Q: The target is the Fe-S cluster assembly protein HesB from Paenibacillus.

Target sequence: MNLAIMEINLGGAVMNLRITETAVSCLKQEWGFTDGDYIRVYVRYASGGSEAYALGILREKPENNDQIIQMSSGGFFIYMKQSDLWFLEERNLTIDAKGEDLLFLIE

Starting binder: NHPKEMSKKYRKALFGAIMKEFKNEVKNDPKAKKEIIEEREFYARHASSEQLKKFFEAIVKEVKKL

The predicted pose of the binder on its target:
């Protein structure tokens, strides 16, 4: 399986942050990310839907004092801040893609 | 199946990590305290579960003490 995987170990729970090759290609080709870029996965307010929140991405370097979980894939640094991990609720996150869109699968 | 709610052990560890981050932010930026409180109060009002609502309310309570 061609996945980049990072294990998160917190409070005795083991969670995986994963990204597919399809998602890496999407980030390069559709979102314009290049080598050395930092990609923050964050909790965004989702207006107008049945859910108040969703995951999104930003081109953003972490600050020196940020508490982060990071992996490298496709020449990128992909990370979440610990303050956003509540959204995963002790589950695994897979970042995949379909067409121009990223898919965030929590399972 | 994975549980829909966080376990007690995990919640405690995550709460500690978040509070460590927020304590540093408040120390380094006088505006951070108000912003964190407003954001986490918003999360509590819109929480998808009672567990998450209580989790965010507890964070707000502790940040107000900073």
């Amino acid at each position: 399986m061609n996945l980049a995987i990072m294990e998160i170990n917190l409070g005795g729970a083991v969670m995986n942050l994963r990204i597919t090759e399809t998602a890496v290609s999407c980030l390069k080709q559709e979102w314009g990310f290049t080598d050395g870029d930092y990609i923050r996965v964050y909790v965004r307010y989702a207006s107008g839907g049945s859910e108040a929140y969703a995951l999104g991405i930003l081109r953003e370097k972490p600050e020196n004092n940020d508490q982060i979980i990071q992996m490298s894939s496709g020449g990128f640094f992909i990370y979440m801040k610990q303050s956003d991990l509540w959204f995963l609720e002790e589950r695994n996150l897979t970042i995949d893609a379909k067409g121009e869109d990223l898919l965030f699968l929590i399972e | 199946n994975h549980p829909k709610e966080m376990s007690k052990k995990y919640r405690k560890a995550l709460f500690g990590a978040i509070m460590k981050e927020f304590k540093n932010e408040v120390k380094n930026d006088p505006k951070a305290k108000k912003e964190i409180i407003e954001e986490r109060e918003f999360y509590a009002r819109h929480a998808s579960s009672e567990q998450l609502k209580k989790f965010f309310e507890a964070i707000v309570k502790e940040v107000k003490k900073l």

A: All structures and binding outcomes here come from computation, not measurement.

Q: What does A17S do to the binder in the first round?

A: The predicted effect is neutral, so the starting binder remains the parent sequence, the best design so far and the one each round modifies. Neither version can be placed reliably on the target, leaving no contacts to compare.

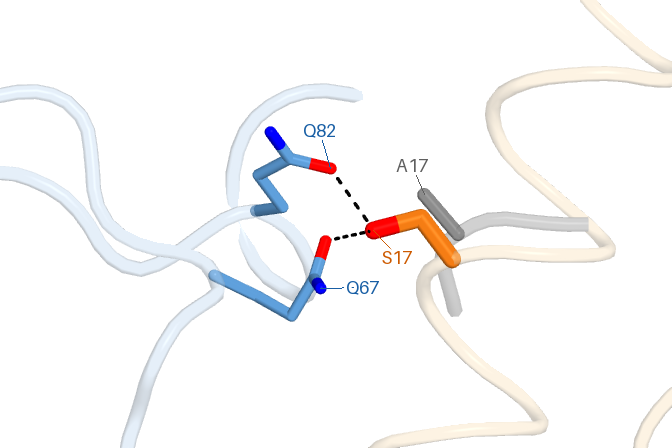
Binder replacement A17S near target Q67 and Q82, with the old side chain gray, the new one orange and target residues blue. These views use one predicted model apiece and draw its polar contacts as dashes; the text goes by what most predictions agree on, which may be fewer bonds.

Q: And Y10D, in the binder's first helix?

A: It is predicted to bind worse and is dropped. An aromatic ring gives way to a short, charged side chain, but with both poses uncertain, contacts cannot explain the loss.

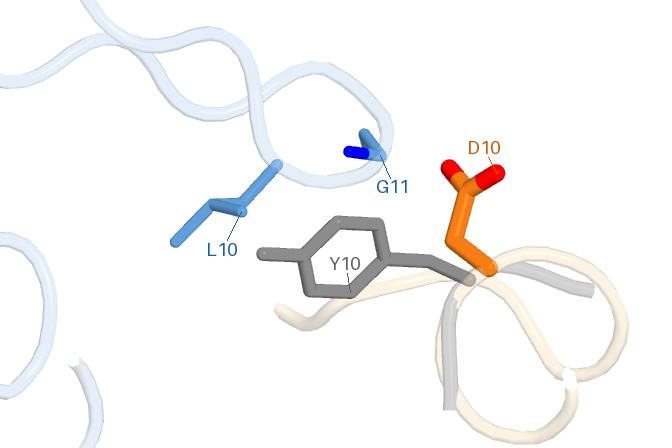
Y10D beside target L10 and G11, with the old binder overlaid on the new pose.

Q: What about R40M/Y43Q, in the second helix?

A: The pair is computed to be unfavorable, and the parent sequence stays. It removes a positive charge and a ring together, and there is still no dependable pose to suggest which matters.

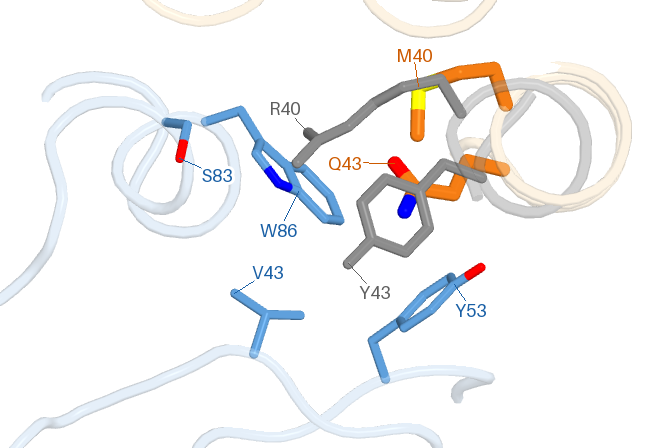
R40M/Y43Q with target V43, Y53, S83 and W86.

Q: How does K4N/Y10F fare?

A: The modelled interaction gets stronger, and this becomes the parent sequence. A well-defined pose now emerges. Binder F10 rests against target L10, A13, M15 and E90, while binder N4, in a loop, only grazes target E89 and R91. Losing the tyrosine hydroxyl plausibly suits the largely nonpolar patch around the ring, but neither replacement can take sole credit.

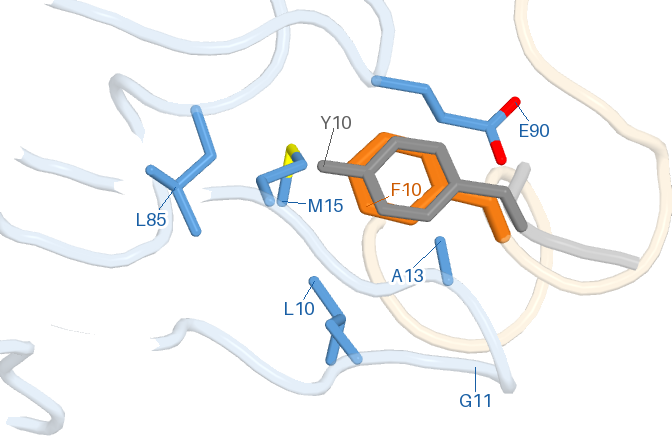
Y10F among target L10, A13, M15 and E90.

Q: What follows from F10I?

A: The predicted effect is strongly negative, so phenylalanine stays. Its packing against target L10, A13, M15 and E90 gives way to an uncertain pose. Isoleucine is also hydrophobic, but it branches next to the backbone and may be the wrong shape for this patch.

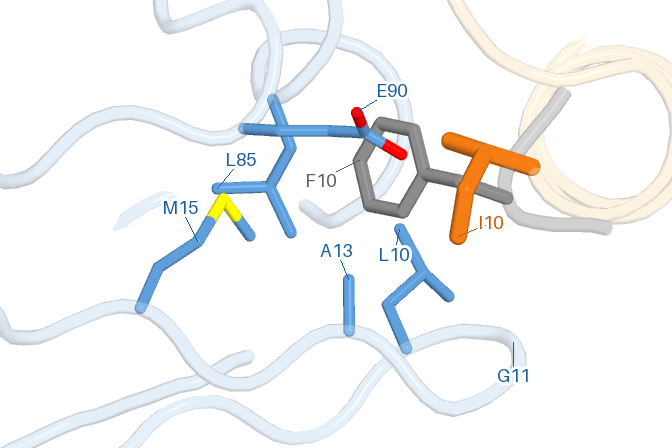
F10I with target L10, A13, M15 and E90.

Q: And L14F, one helical turn along?

A: This variant is predicted to bind far worse and is discarded. Binder L14 nestles against target L10, L85 and W86, whereas the variant has no reliable placement. The ring may be too bulky for the space leucine fills.

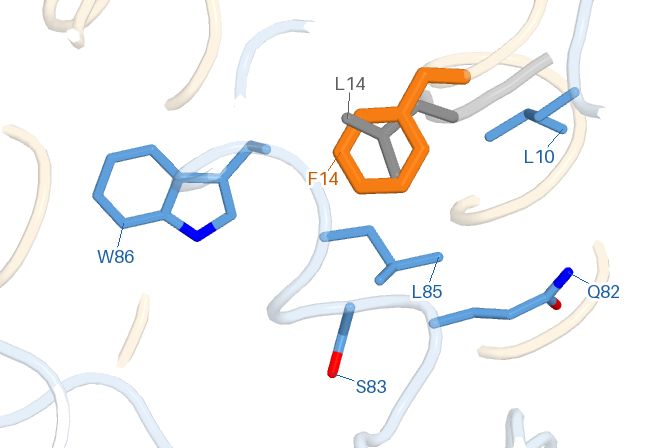
L14F near target L10, L85 and W86.

Q: What does F10P do?

A: It is computed to be highly unfavorable, leaving the parent sequence unchanged. The ring that covers the target's nonpolar patch is gone, and the pose becomes uncertain. Proline also lacks a backbone amide hydrogen and may distort the binder's first helix.

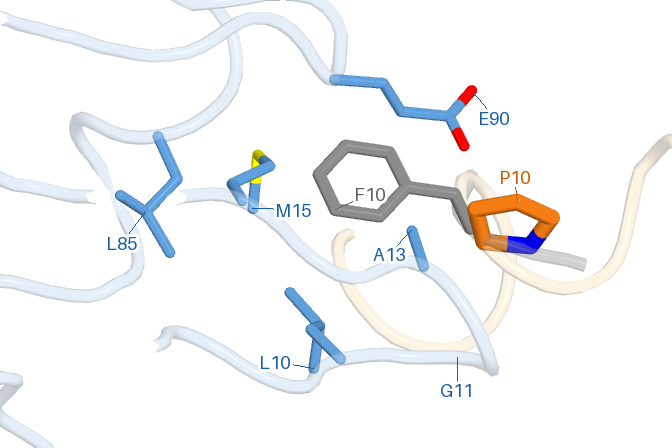
F10P overlaid on the earlier pose, beside target L10, A13, M15 and E90.

Q: How about M6Q, in the loop before that helix?

A: The modelled interaction gets weaker, so methionine is kept. Binder M6 lies against target E89, and the more polar glutamine may replace that packing poorly, although its own contacts cannot be assigned with confidence.

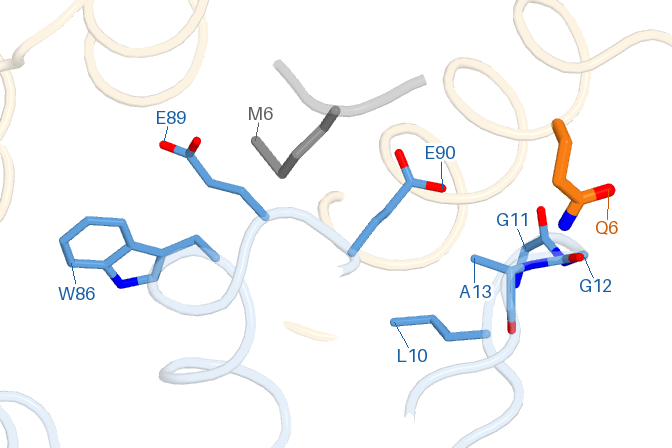
M6Q superimposed on the earlier pose, near target G11, E89 and E90.

Q: What comes of N4R/F42V?

A: Predicted binding is about the same, and the pair is not adopted. Where binder N4 brushes target E89 and R91, arginine puts a like charge near R91. Binder F42 packs against target Y45 and Y53, but valine scarcely reaches Y53, and binder Y43 loses its backbone hydrogen bond to that residue. These apparent losses do not explain the neutral outcome.

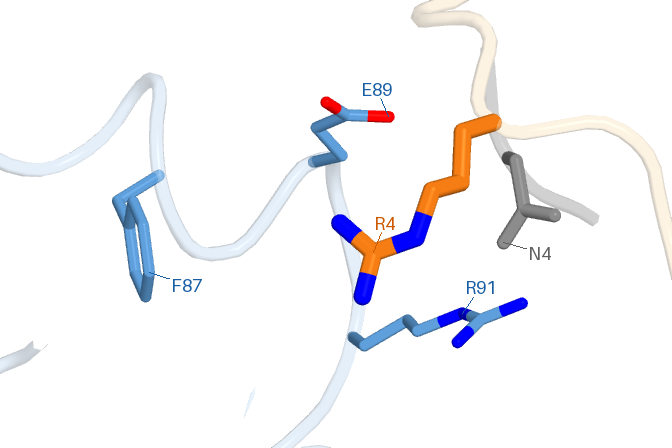
N4R with target F87, E89 and R91.

Q: And F10L?

A: The computed effect is neutral, so the parent sequence keeps F10. Leucine meets the same target residues as the ring: L10, A13, M15 and E90. Aromaticity therefore seems unnecessary, and the contrast with isoleucine and proline suggests that the shape of the nonpolar side chain matters.

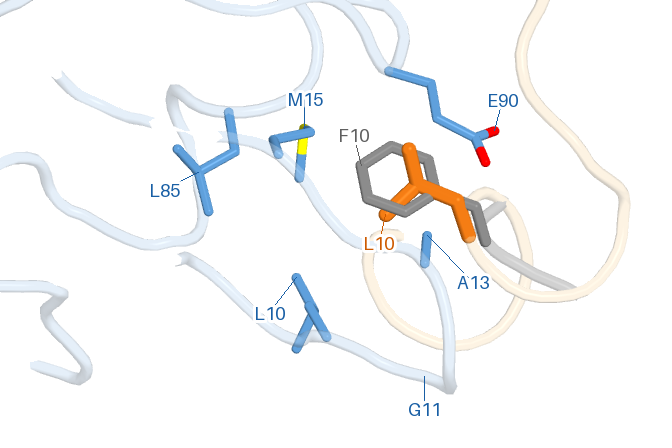
F10L among target L10, A13, M15 and E90.

Q: What happens with S7N/Y43K?

A: The modelled interaction gets much weaker, and both replacements are dropped. In the parent sequence, S7 makes backbone and side-chain hydrogen bonds to target E90. Binder Y43 lies against target Y53 and W86, with a backbone hydrogen bond to Y53. The variant has no settled pose, and disturbing either the polar contacts or the aromatic packing could be responsible.

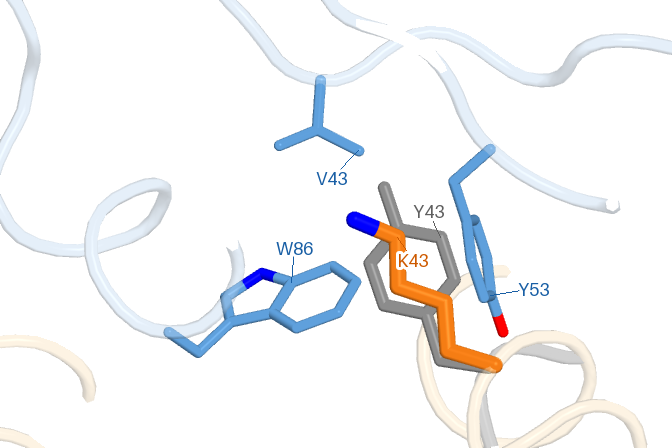
Y43K overlaid on the earlier pose, with target V43, Y53 and W86.

Q: How does M6R/I18M compare?

A: Its predicted effect is negative, so it is set aside. Binder M6 and I18 originally touch target E89 and S83, respectively, while the variant cannot be placed confidently. Arginine might seem a natural partner for that glutamate, but no salt bridge is established, and the two replacements cannot be judged separately.

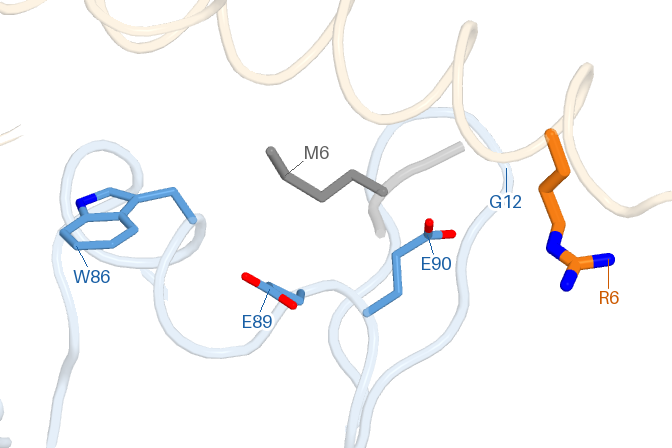
M6R superimposed on the earlier pose, near target W86, E89 and E90.

Q: And F10I/F56Y?

A: The combination is predicted to bind far worse and is not kept. The pose that sets binder F10 on the nonpolar patch and F56, in the third helix, on target W86 becomes uncertain. F10I alone already causes a large loss, so this round says little about F56Y.

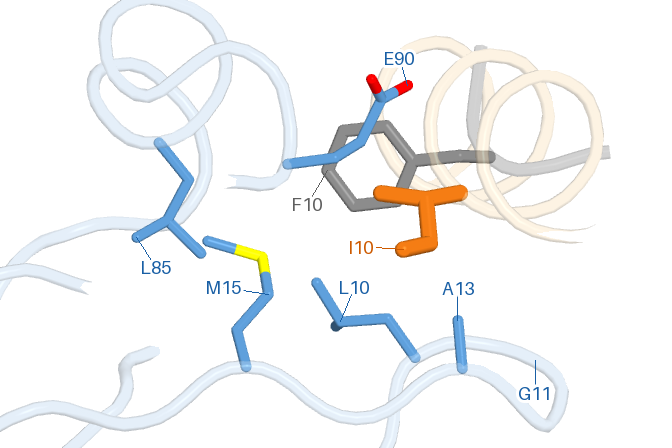
F10I beside target L10, A13, M15 and E90.

Q: What does R40W do?

A: It is computed to be highly favorable and joins the parent sequence. Arginine only skims target S83 and W86, whereas tryptophan packs against both, probably because its broad ring covers this helical surface better.

Contacts shift elsewhere too. Binder E21 gains packing against target K81 and hydrogen bonds to the backbone of target Q82 and S83. Binder Y43 loses its backbone hydrogen bond to target Y53, and binder L52 leaves target W86. Some of the benefit may come from this resettling.

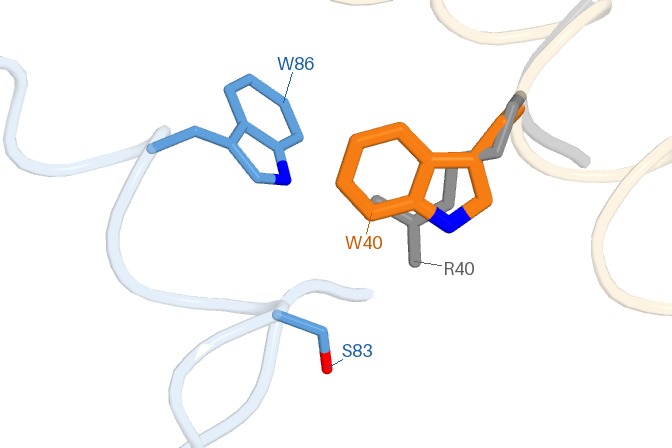
R40W with target S83 and W86.

Q: What about E21T, in the first helix?

A: The variant is predicted to bind worse, so glutamate stays. Binder E21 packs against target K81 and S83, forms a salt bridge with K81, and hydrogen-bonds to S83 and the backbone of Q82 and S83. Threonine, shorter and uncharged, apparently cannot sustain this network and merely grazes target Q67. Binder A17 also loses contact with target Q82, and binder E25 comes near the like-charged target D66.

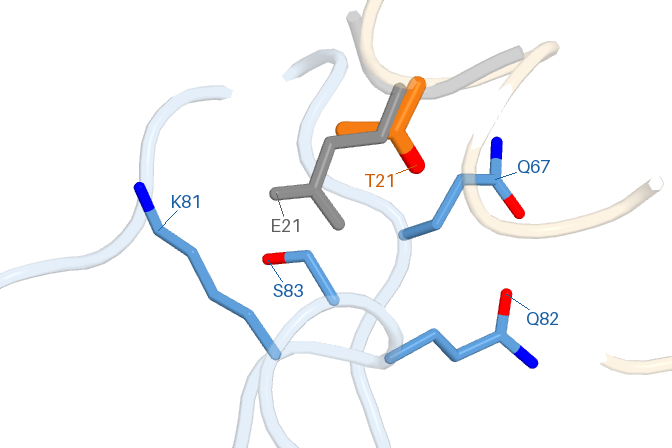
E21T near target Q67, K81, Q82 and S83.

Q: How does M6Q fare with W40 in place?

A: The predicted effect is strongly negative, and the parent sequence holds. Glutamine trades methionine's packing against target E89 for a hydrogen bond to the backbone of target G11. Binder S7 loses its backbone hydrogen bond to target E90, and binder L52 loses contact with target E89. The new bond seems not to repay those losses.

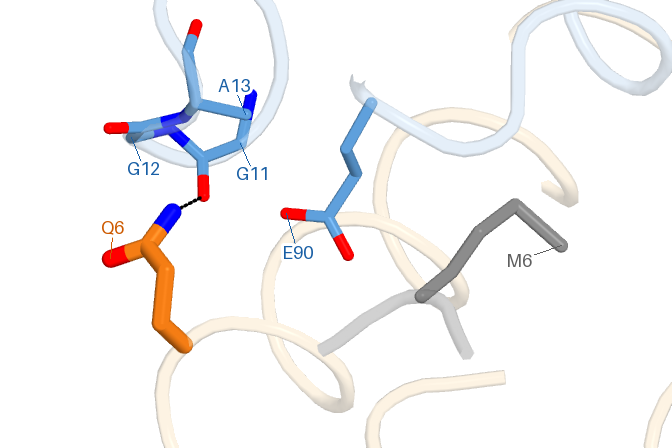
M6Q beside target G11 and E90, with the old binder overlaid on the new pose.

Q: And I18V?

A: The modelled interaction gets stronger, and valine is carried forward. Binder I18 touches target S83, while V18 lies against both Q82 and S83. The smaller side chain may let the binder's first helix sit more snugly against the target helix.

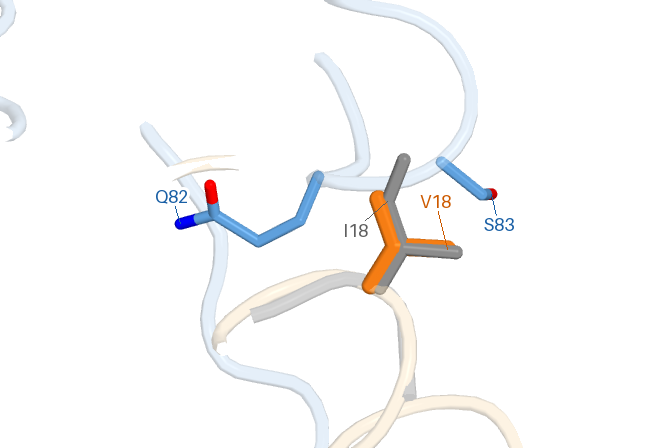
I18V with target Q82 and S83.

Q: Which design comes out best overall?

A: The one carrying K4N/Y10F/I18V/R40W, which is predicted to bind far better than the start, with a confidently modelled interface.

Final binder: NHPNEMSKKFRKALFGAVMKEFKNEVKNDPKAKKEIIEEWEFYARHASSEQLKKFFEAIVKEVKKL

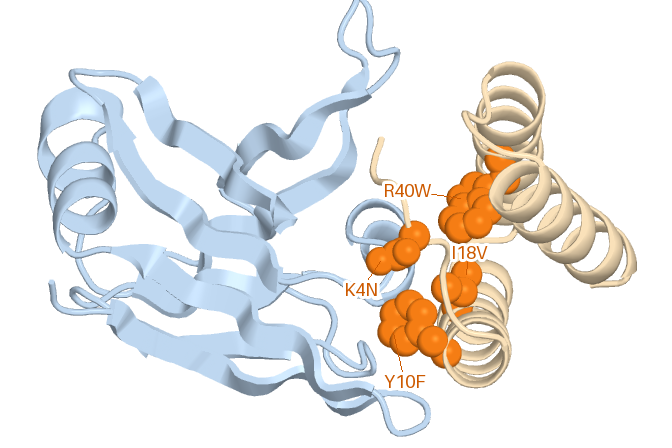
The final complex, with the target pale blue, the binder pale orange and side chains that differ from the start as orange spheres.

Q: What does this target want from a binder?

A: The predictions favor well-fitted nonpolar side chains flanked by specific polar contacts. They prefer phenylalanine or leucine at binder position 10, against target L10, A13 and M15, and leucine at position 14, against target L10, L85 and W86. Along the target helix bearing Q82, S83 and W86, they favor tryptophan at binder position 40 and valine at 18. Binder Y43 and F56 also contact target W86, though neither is tested alone.

Around this core, they favor binder E21 for its network with target K81, Q82 and S83, and binder M6 against target E89. Binder S7, hydrogen-bonded to target E90, is probably worth keeping too.

On the binder, the predictions argue against aspartate, isoleucine or proline at position 10, phenylalanine at 14, glutamine at 6 and threonine at 21.